# Mutating a minibinder against a Tctex-type dynein light chain

The target was dynein light chain Tctex-type 5-B-like, from Schistocerca.

Target sequence: MSTYQLAPRRPFNIELVIKILHEVMETHLSTVKYEPAACPQLCAHITRNVREKVKAMNFDRYKIVVTCSIFQKENQGLHVGLRCLWDPQHDNYVSESYETTQFIALTCVYGIYHD

Starting binder: ENLDDIDFDELDADLIIITERTDKNGNKATFVILLDGNKLILPVFYKGVKKIEAVGKEVPSDDPDEVVEEITATMTTEAGLTYVSVVLADVDAQ

Modelled complex:
């Protein structure tokens, strides 16, 4: 395609990050057997994979934070709320959840703009 | 220390993440993640948790000029449920 990021400015692209989150979460979570003892490593793999893919987008002047949480369910409904305190003019975040009968996973990417 | 008593305006953090879960009985589990641009990722405070274990480390990066920190927190709620959070953050290297 004709656009090899010729412009030096690459703003945080929410649409691209959503696609990354969906892809990585589906890849790591769709075939996994839920075992609480395995969740720390599973979250670590997801966060690393997401960060690698987001960093490859080369968003200009952004510090990247990725979080991945897995909440065990007990055969009940579960509501998870997310609240962030940041600079709304420059910073962005994207979140994506993945839910099964045994757990809810929540992965978030935060772009913190450098002043 | 109680999370409700935290004055977020006095915390000079780049990012404050508050995640809250409410079950069908109205019990809440809340945890807070703080990112300080000075390369510190503060531990998560978590209300409604019986036990929390957290481990932090620097993680290797493909970019040698970059510092990446990882915090892994494993939490057991008062109801005996397991919650896991991992934070992976670019931090300011000097």
């Amino acid at each position: 395609m004709s656009t090899y990021q010729l412009a030096p400015r690459r703003p945080f692209n929410i649409e691209l990050v959503i696609k990354i989150l969906h892809e990585v979460m589906e890849t790591h979570l769709s075939t996994v057997k839920y075992e609480p003892a395995a969740c720390p490593q599973l979250c670590a793999h997801i966060t690393r994979n997401v960060r690698e893919k987001v960093k490859a987008m080369n968003f200009d002047r952004y510090k990247i934070v990725v979080t991945c949480s897995i909440f065990q369910k007990e055969n009940q409904g579960l509501h998870v709320g997310l609240r962030c305190l940041w600079d709304p003019q420059h910073d962005n975040y994207v979140s994506e959840s993945y839910e099964t009968t045994q757990f809810i996973a929540l992965t978030c990417v935060y772009g913190i703009y450098h002043d | 220390e109680n999370l409700d008593d935290i004055d977020f305006d006095e915390l000079d953090a780049d990012l404050i993440i508050i995640t809250e879960r409410t079950d069908k009985n109205g019990n809440k589990a809340t945890f807070v993640i703080l990112l300080d641009g000075n390369k510190l990722i503060l531990p998560v405070f978590y209300k409604g948790v019986k036990k929390i274990e957290a481990v932090g480390k620097e993680v290797p990066s493909d970019d040698p000029d970059e510092v990446v920190e990882e915090i892994t927190a494993t939490m057991t709620t008062e109801a005996g449920l397991t919650y896991v959070s991992v934070v992976l953050a670019d931090v300011d290297a000097q």

All structures and binding outcomes described here were computed, not measured.

## The contacts around target Pro40 and Lys63

Trial 1, Arg21→Ala + Thr72→Ile + Val84→Thr, outperformed the starting binder in silico and became the reference, the design on which further mutations were built. Binder position 21 traded target Leu78 for Phe71, and binder Phe8 gained contact with target Leu85. Ile72 stayed against target Pro40, whose nonpolar ring may prefer it to threonine. Thr84 kept valine's contacts with target Cys39 and Pro40 and its backbone hydrogen bonding to Ile70. No single mutation could be credited.

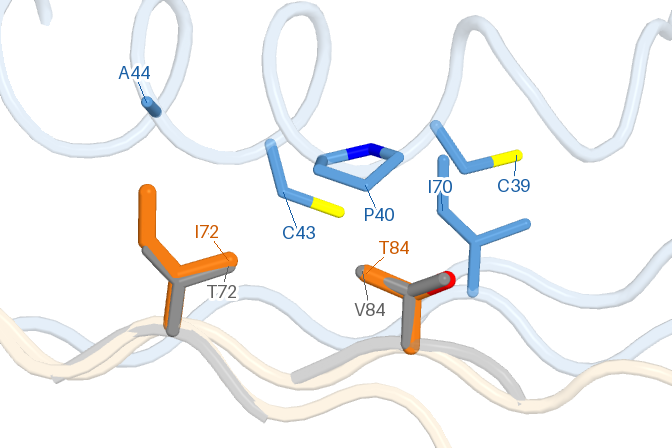
Val84→Thr and Thr72→Ile near target Cys39, Pro40 and Ile70, with old side chains gray, new ones orange and target residues blue. The close-ups each come from a single predicted structure, whose polar contacts are dashed; the text follows the consensus of the predictions, so the two can differ.

Trial 2, Asp90→Tyr, left predicted affinity about level with the reference and was not kept. Aspartate had formed salt bridges with target Arg51 and Lys55 and hydrogen bonds with Ile64, whereas tyrosine retained only the contact with Lys63. Losing so much at no clear cost suggested that these polar links were replaceable.

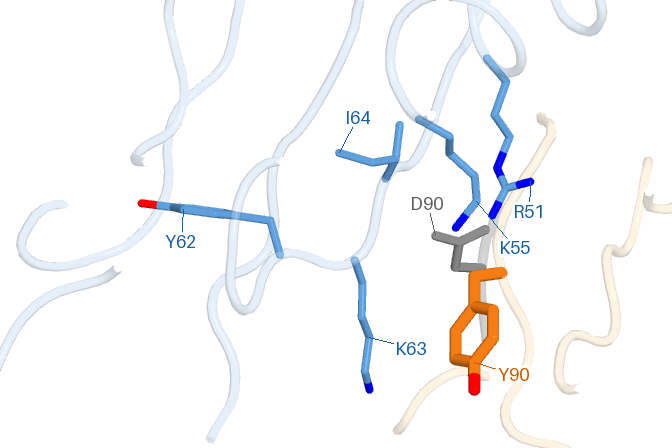
Asp90→Tyr among target Arg51, Lys55, Lys63 and Ile64.

## The target's sheet face and neighboring helix

In trial 3, Leu15→His + Ile17→Phe roughly tied with the reference, which stayed in place. Leu15 had lain against target Val65, Trp86, Tyr110 and Ile112; histidine kept only Trp86 and added a hydrogen bond to target Asp91. Phe17 extended its reach from target Tyr110 to Cys84, Trp86 and Ile112, perhaps covering hydrophobic surface that histidine had vacated.

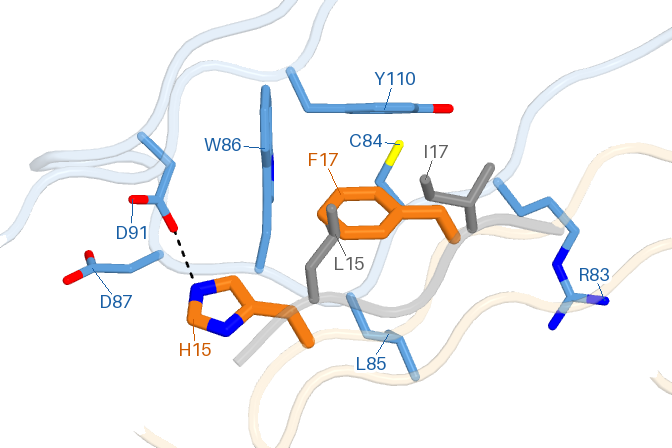
Leu15→His and Ile17→Phe beside target Cys84, Trp86, Asp91 and Tyr110.

Trial 4, Glu20→Pro + Ala21→Pro + Val86→Ala, was inferior by the score. The binder moved on the target, and position 20 lost its backbone pairing with target Gly81, plausibly because proline lacks an amide hydrogen and fits strands poorly. Ala86 still met target Cys43 but no longer reached Ala44 or Thr47. Either loss could have mattered.

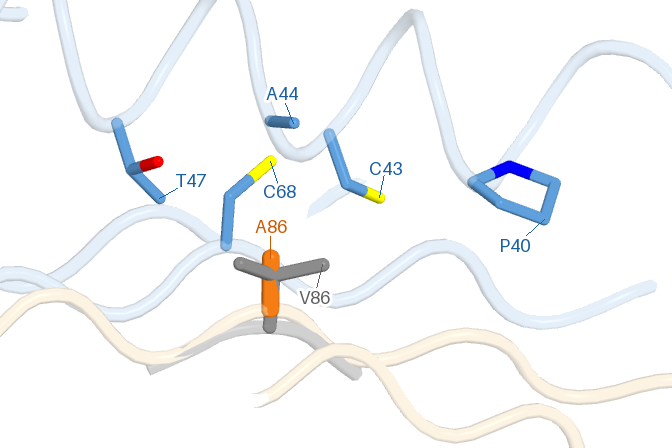
Val86→Ala facing target Cys43, Ala44 and Thr47.

With Ile17→Tyr + Glu70→Ile + Ile72→Phe in trial 5, predicted affinity was far lower. Tyr17 remained against target Tyr110, but position 70 exchanged a salt bridge to target Arg48 for nonpolar contact with Ala44, and Phe72 lost hold of target Pro40. The bridge from binder Asp92 to target Lys63 also disappeared, so the damage may have been cumulative.

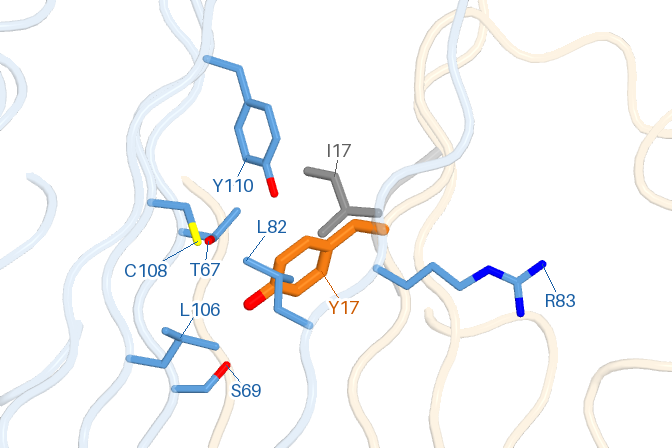
Ile17→Tyr near target Thr67, Leu82 and Tyr110.

## Binder loops and the rim of the interface

Trial 6, Phe8→Asn + Leu35→Lys + Leu81→Phe, made little difference to the score and was not carried forward. Asn8 gave up target Leu85, Lys35 settled more closely on target Val65 and Ile112, and Phe81 added target Gln76 to the existing Gln72 and Glu74 contacts. Gains and losses may have cancelled.

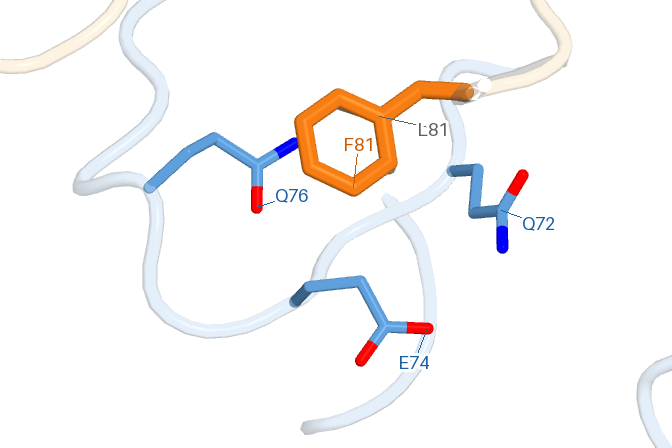
Leu81→Phe beside target Gln72, Glu74 and Gln76.

Trial 7, Glu78→Asp, outperformed the reference by a wide margin in silico and replaced it. The mutation shortened a loop side chain by one methylene while keeping its charge. Neither residue made lasting contact with the target, so the contacts did not explain the gain.

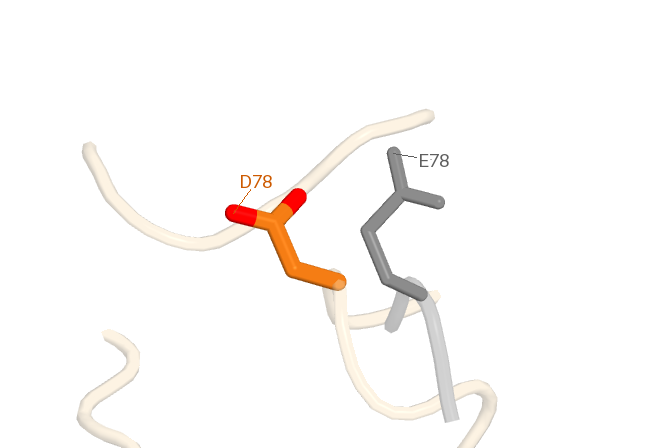
Glu78→Asp, with no target residue near enough to draw.

Trial 8, Gly37→Ile, underperformed the new reference by a wide margin in silico. Both residues only grazed target Lys63, leaving no explanation at the interface. Glycine allows backbone angles that a β-branched residue resists, so strain in this binder loop was one possibility.

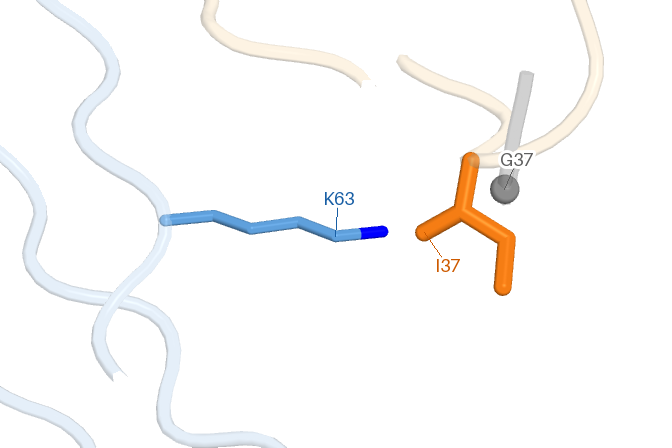
Gly37→Ile near target Lys63.

## The paired strands and their side chains

Leu3→Met + Leu15→Phe + Glu70→Gln gave lower predicted affinity in trial 9. Phe15 kept target Trp86, Tyr110 and Ile112 but lost Val65, and Met3 lost a faint contact with target Arg83. Neutral Gln70 could not maintain the salt bridge to target Arg48, and binder Ile72 came off target Pro40. Those two losses echoed trial 5, although neither was isolated.

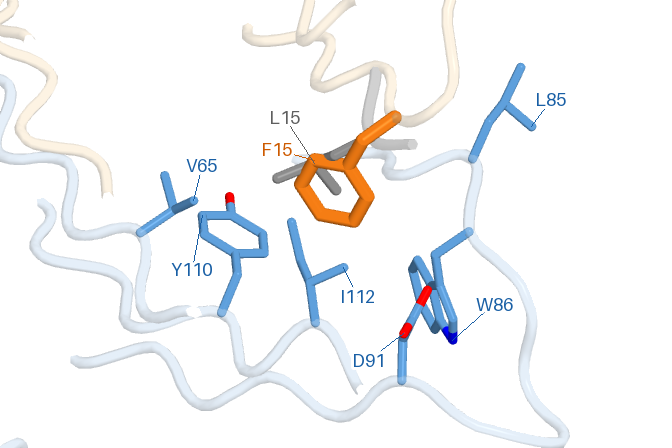
Leu15→Phe among target Val65, Trp86, Tyr110 and Ile112.

In trial 10, Val55→Glu + Thr82→Ile proved inferior by the score. Ile82 preserved threonine's contact with target Pro36 and its hydrogen bonds to Gln72, while position 55 had no stable target contact in either form. The cause was not visible in these contacts, though a charge replacing valine might have unsettled the binder's own sheet.

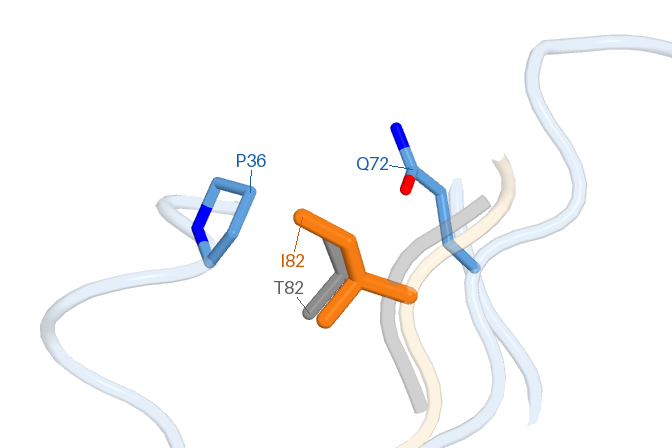
Thr82→Ile with target Pro36 and Gln72.

Thr19→Ile, alone in trial 11, lowered predicted affinity. Both side chains rested on target Phe71, but binder Ile16 and Ile18 lost their backbone hydrogen bonds to target Leu85 and Arg83, and binder Phe8 left Leu85. The extra bulk may have levered part of the strand away from its partner.

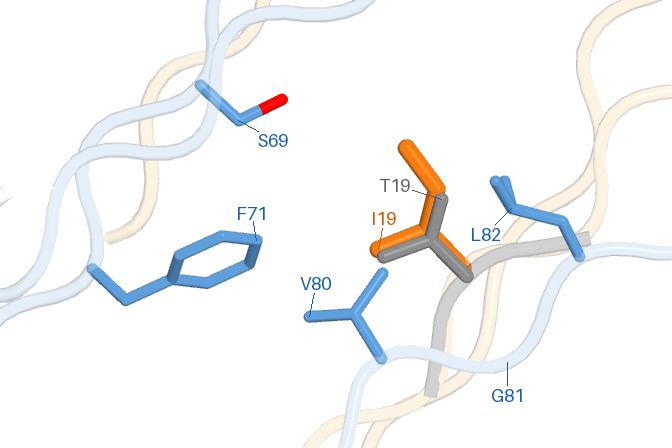
Thr19→Ile near target Ser69, Phe71 and Leu82.

Trial 12, Leu3→Val + Leu15→Phe, was far inferior by the score. As in trial 9, position 15 lost target Val65 and position 3 stopped brushing target Arg83. These modest changes hardly accounted for so large a drop. A rigid phenyl ring may have fitted poorly, but both trials also removed Leu3, so the blame could not be assigned.

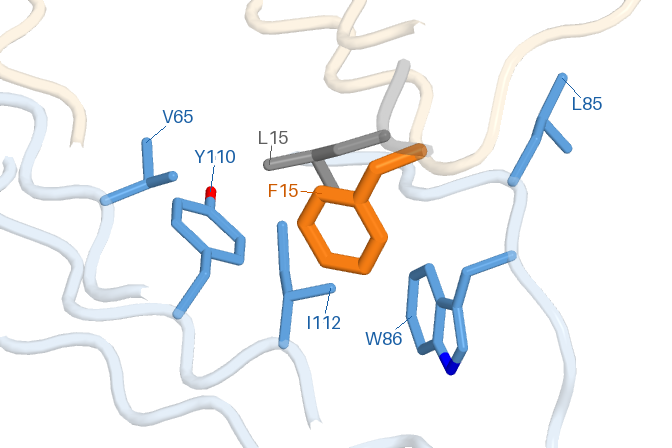
Leu15→Phe with target Val65, Leu85, Trp86, Tyr110 and Ile112.

The pair Ile16→Thr + Tyr83→Phe underperformed in silico in trial 13. Thr16 kept both backbone pairing and side-chain contact with target Leu85, and Phe83 stayed on target Phe71. Elsewhere, binder Leu15 lost target Val65 and binder Glu70 lost its bridge to target Arg48. Smaller, more polar threonine may also have covered Leu85 less well.

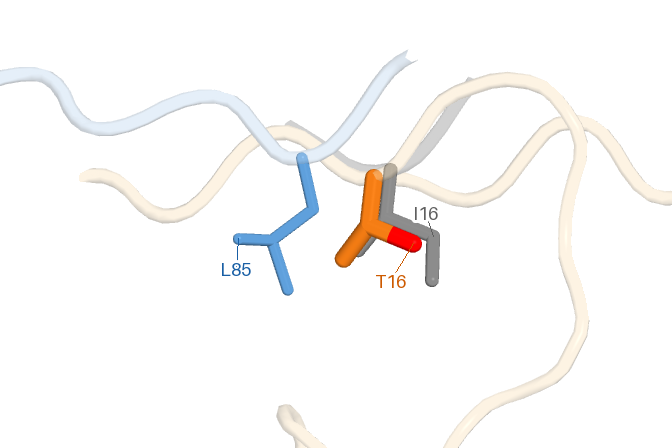
Ile16→Thr against target Leu85.

## The target's basic patch and the Phe71 surface

For trial 14, Glu66→Gln + Asp92→Gln, predicted affinity was lower. Glu66 had formed salt bridges with target Arg51 and Lys55, and Asp92 with target Lys63; the glutamines merely skimmed those residues. Weaker charge complementarity was a reasonable inference, though the two acids need not have mattered equally.

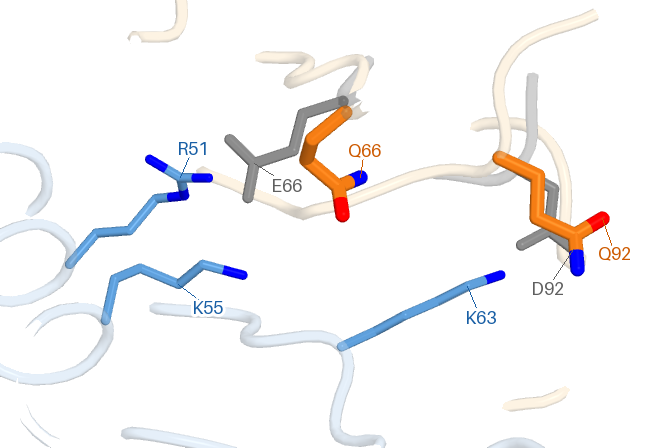
Glu66→Gln and Asp92→Gln near target Arg51, Lys55 and Lys63.

Trial 15, Ile17→Gln + Ala21→Ser + Phe31→Met, underperformed heavily in silico. Gln17 replaced nonpolar contact with target Tyr110 by hydrogen bonds to Thr67 and Tyr110 and contact with Leu82. Met31 only brushed target Phe71, where phenylalanine had sat firmly, and position 21 had only glancing contacts before and after. Binder Phe8 and Leu15 also lost hydrophobic contacts. The new hydrogen bonds apparently could not repay the lost packing.

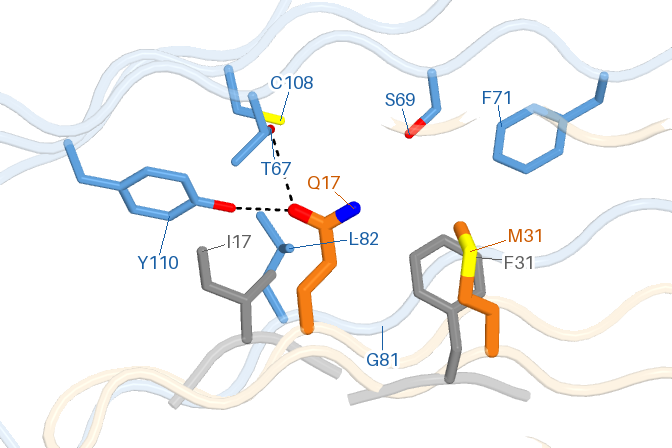
Ile17→Gln and Phe31→Met among target Thr67, Phe71, Leu82 and Tyr110.

Trial 16, Asp36→Asn + Pro43→Asn, was superior by the score and became the reference. Neither position engaged the target consistently before or after, so the contacts offered no reason. Removing a charge and a proline from binder strands might have helped the fold.

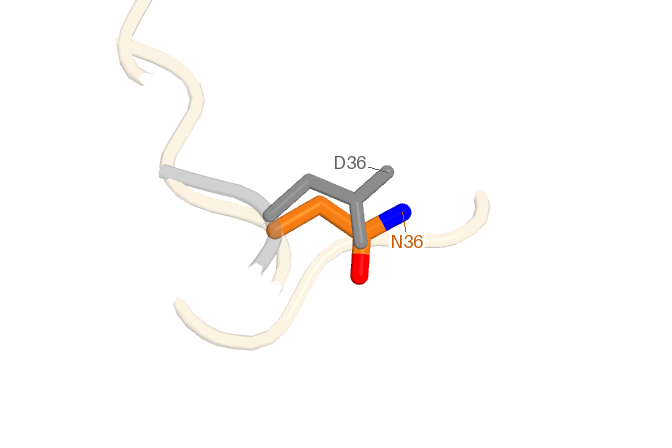
Asp36→Asn, with no target residue within drawing range.

Ile16→Phe + Phe31→His + Leu88→Glu sent predicted affinity far lower in trial 17. Phe16 and His31 kept their respective target partners, Leu85 and Phe71. Glu88 gained a salt bridge to target Arg48 but lost leucine's contact with Arg51. Binder Thr19 also left target Phe71, and binder Asp90 lost links to target Lys63 and Ile64. Any of the three mutations could have been responsible.

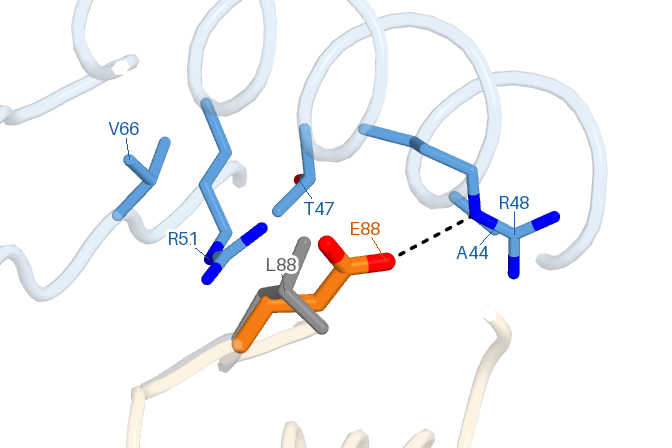
Leu88→Glu facing target Thr47, Arg48 and Arg51.

Trial 18, Glu66→Lys + Tyr83→Phe, scored on a par with the reference and was not adopted. Reversing the charge removed the bridges to target Arg51 and Lys55, while Phe83 held target Phe71 without the hydroxyl. This tolerance pointed tentatively to Asp92→Gln as the costlier mutation in trial 14, and to Ile16→Thr in trial 13.

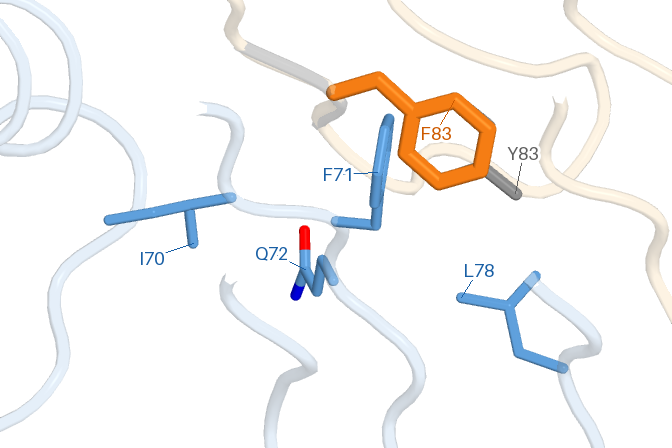
Tyr83→Phe beside target Phe71, Gln72 and Leu78.

In trial 19, Ala79→Val + Leu88→Gln left predicted affinity essentially unchanged, and the reference stood. Position 79 still had no persistent target partner. Gln88 preserved leucine's contacts with target Thr47, Arg48 and Arg51 and its backbone pairing with Val66, suggesting that a neutral polar side chain could serve here.

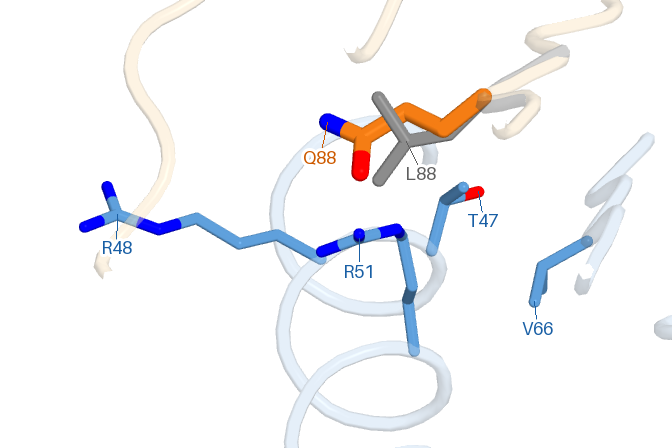
Leu88→Gln with target Thr47, Arg48, Arg51 and Val66.

## The interface as a whole

The best design came from trial 16 and was far superior to the start by the score, with a confidently predicted interface. It carried Arg21→Ala + Asp36→Asn + Pro43→Asn + Thr72→Ile + Glu78→Asp + Val84→Thr.

Final binder: ENLDDIDFDELDADLIIITEATDKNGNKATFVILLNGNKLILNVFYKGVKKIEAVGKEVPSDDPDEVVEEIIATMTTDAGLTYTSVVLADVDAQ

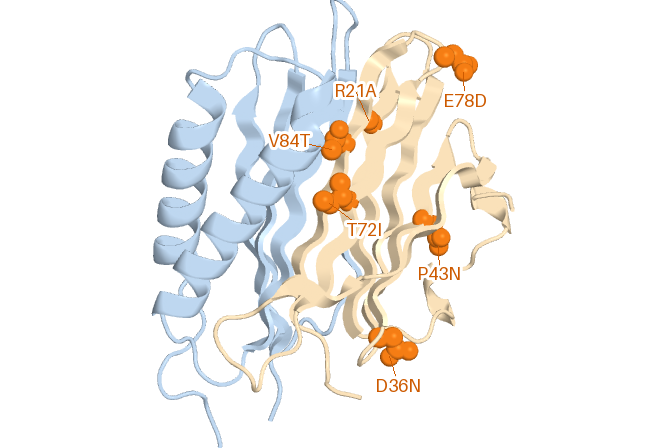
The final complex, with the target pale blue, the binder pale orange and side chains that differ from the start as orange spheres.

The predictions favored a binder that paired backbones with two target strands. Binder positions 16, 18, 20 and 22 ran along target Leu85 to His79, and positions 82, 84, 86, 88 and 90 along target Gln72 to Ile64. Around them, the favored side chains were mostly hydrophobic: Leu15 and Ile17 at target Tyr110, Ile16 at target Leu85, Ile72 and Val86 on the target helix, and aromatic rings at 31 and 83 on target Phe71, alongside compact Thr19 and Ala21. Acids at binder 92 and possibly 70 appeared more useful than those at 66 and 90, and position 88 accepted leucine or glutamine. Away from the interface, the predictions preferred Asp78 and the Asn36 and Asn43 pair.

The clearest mutations to avoid, each tested alone, were Thr19→Ile and Gly37→Ile. With less certainty, because they came in combinations, the predictions also disfavored prolines at binder 20 and 21, phenylalanine at 15, and replacing Leu3, Ile16 or Phe31.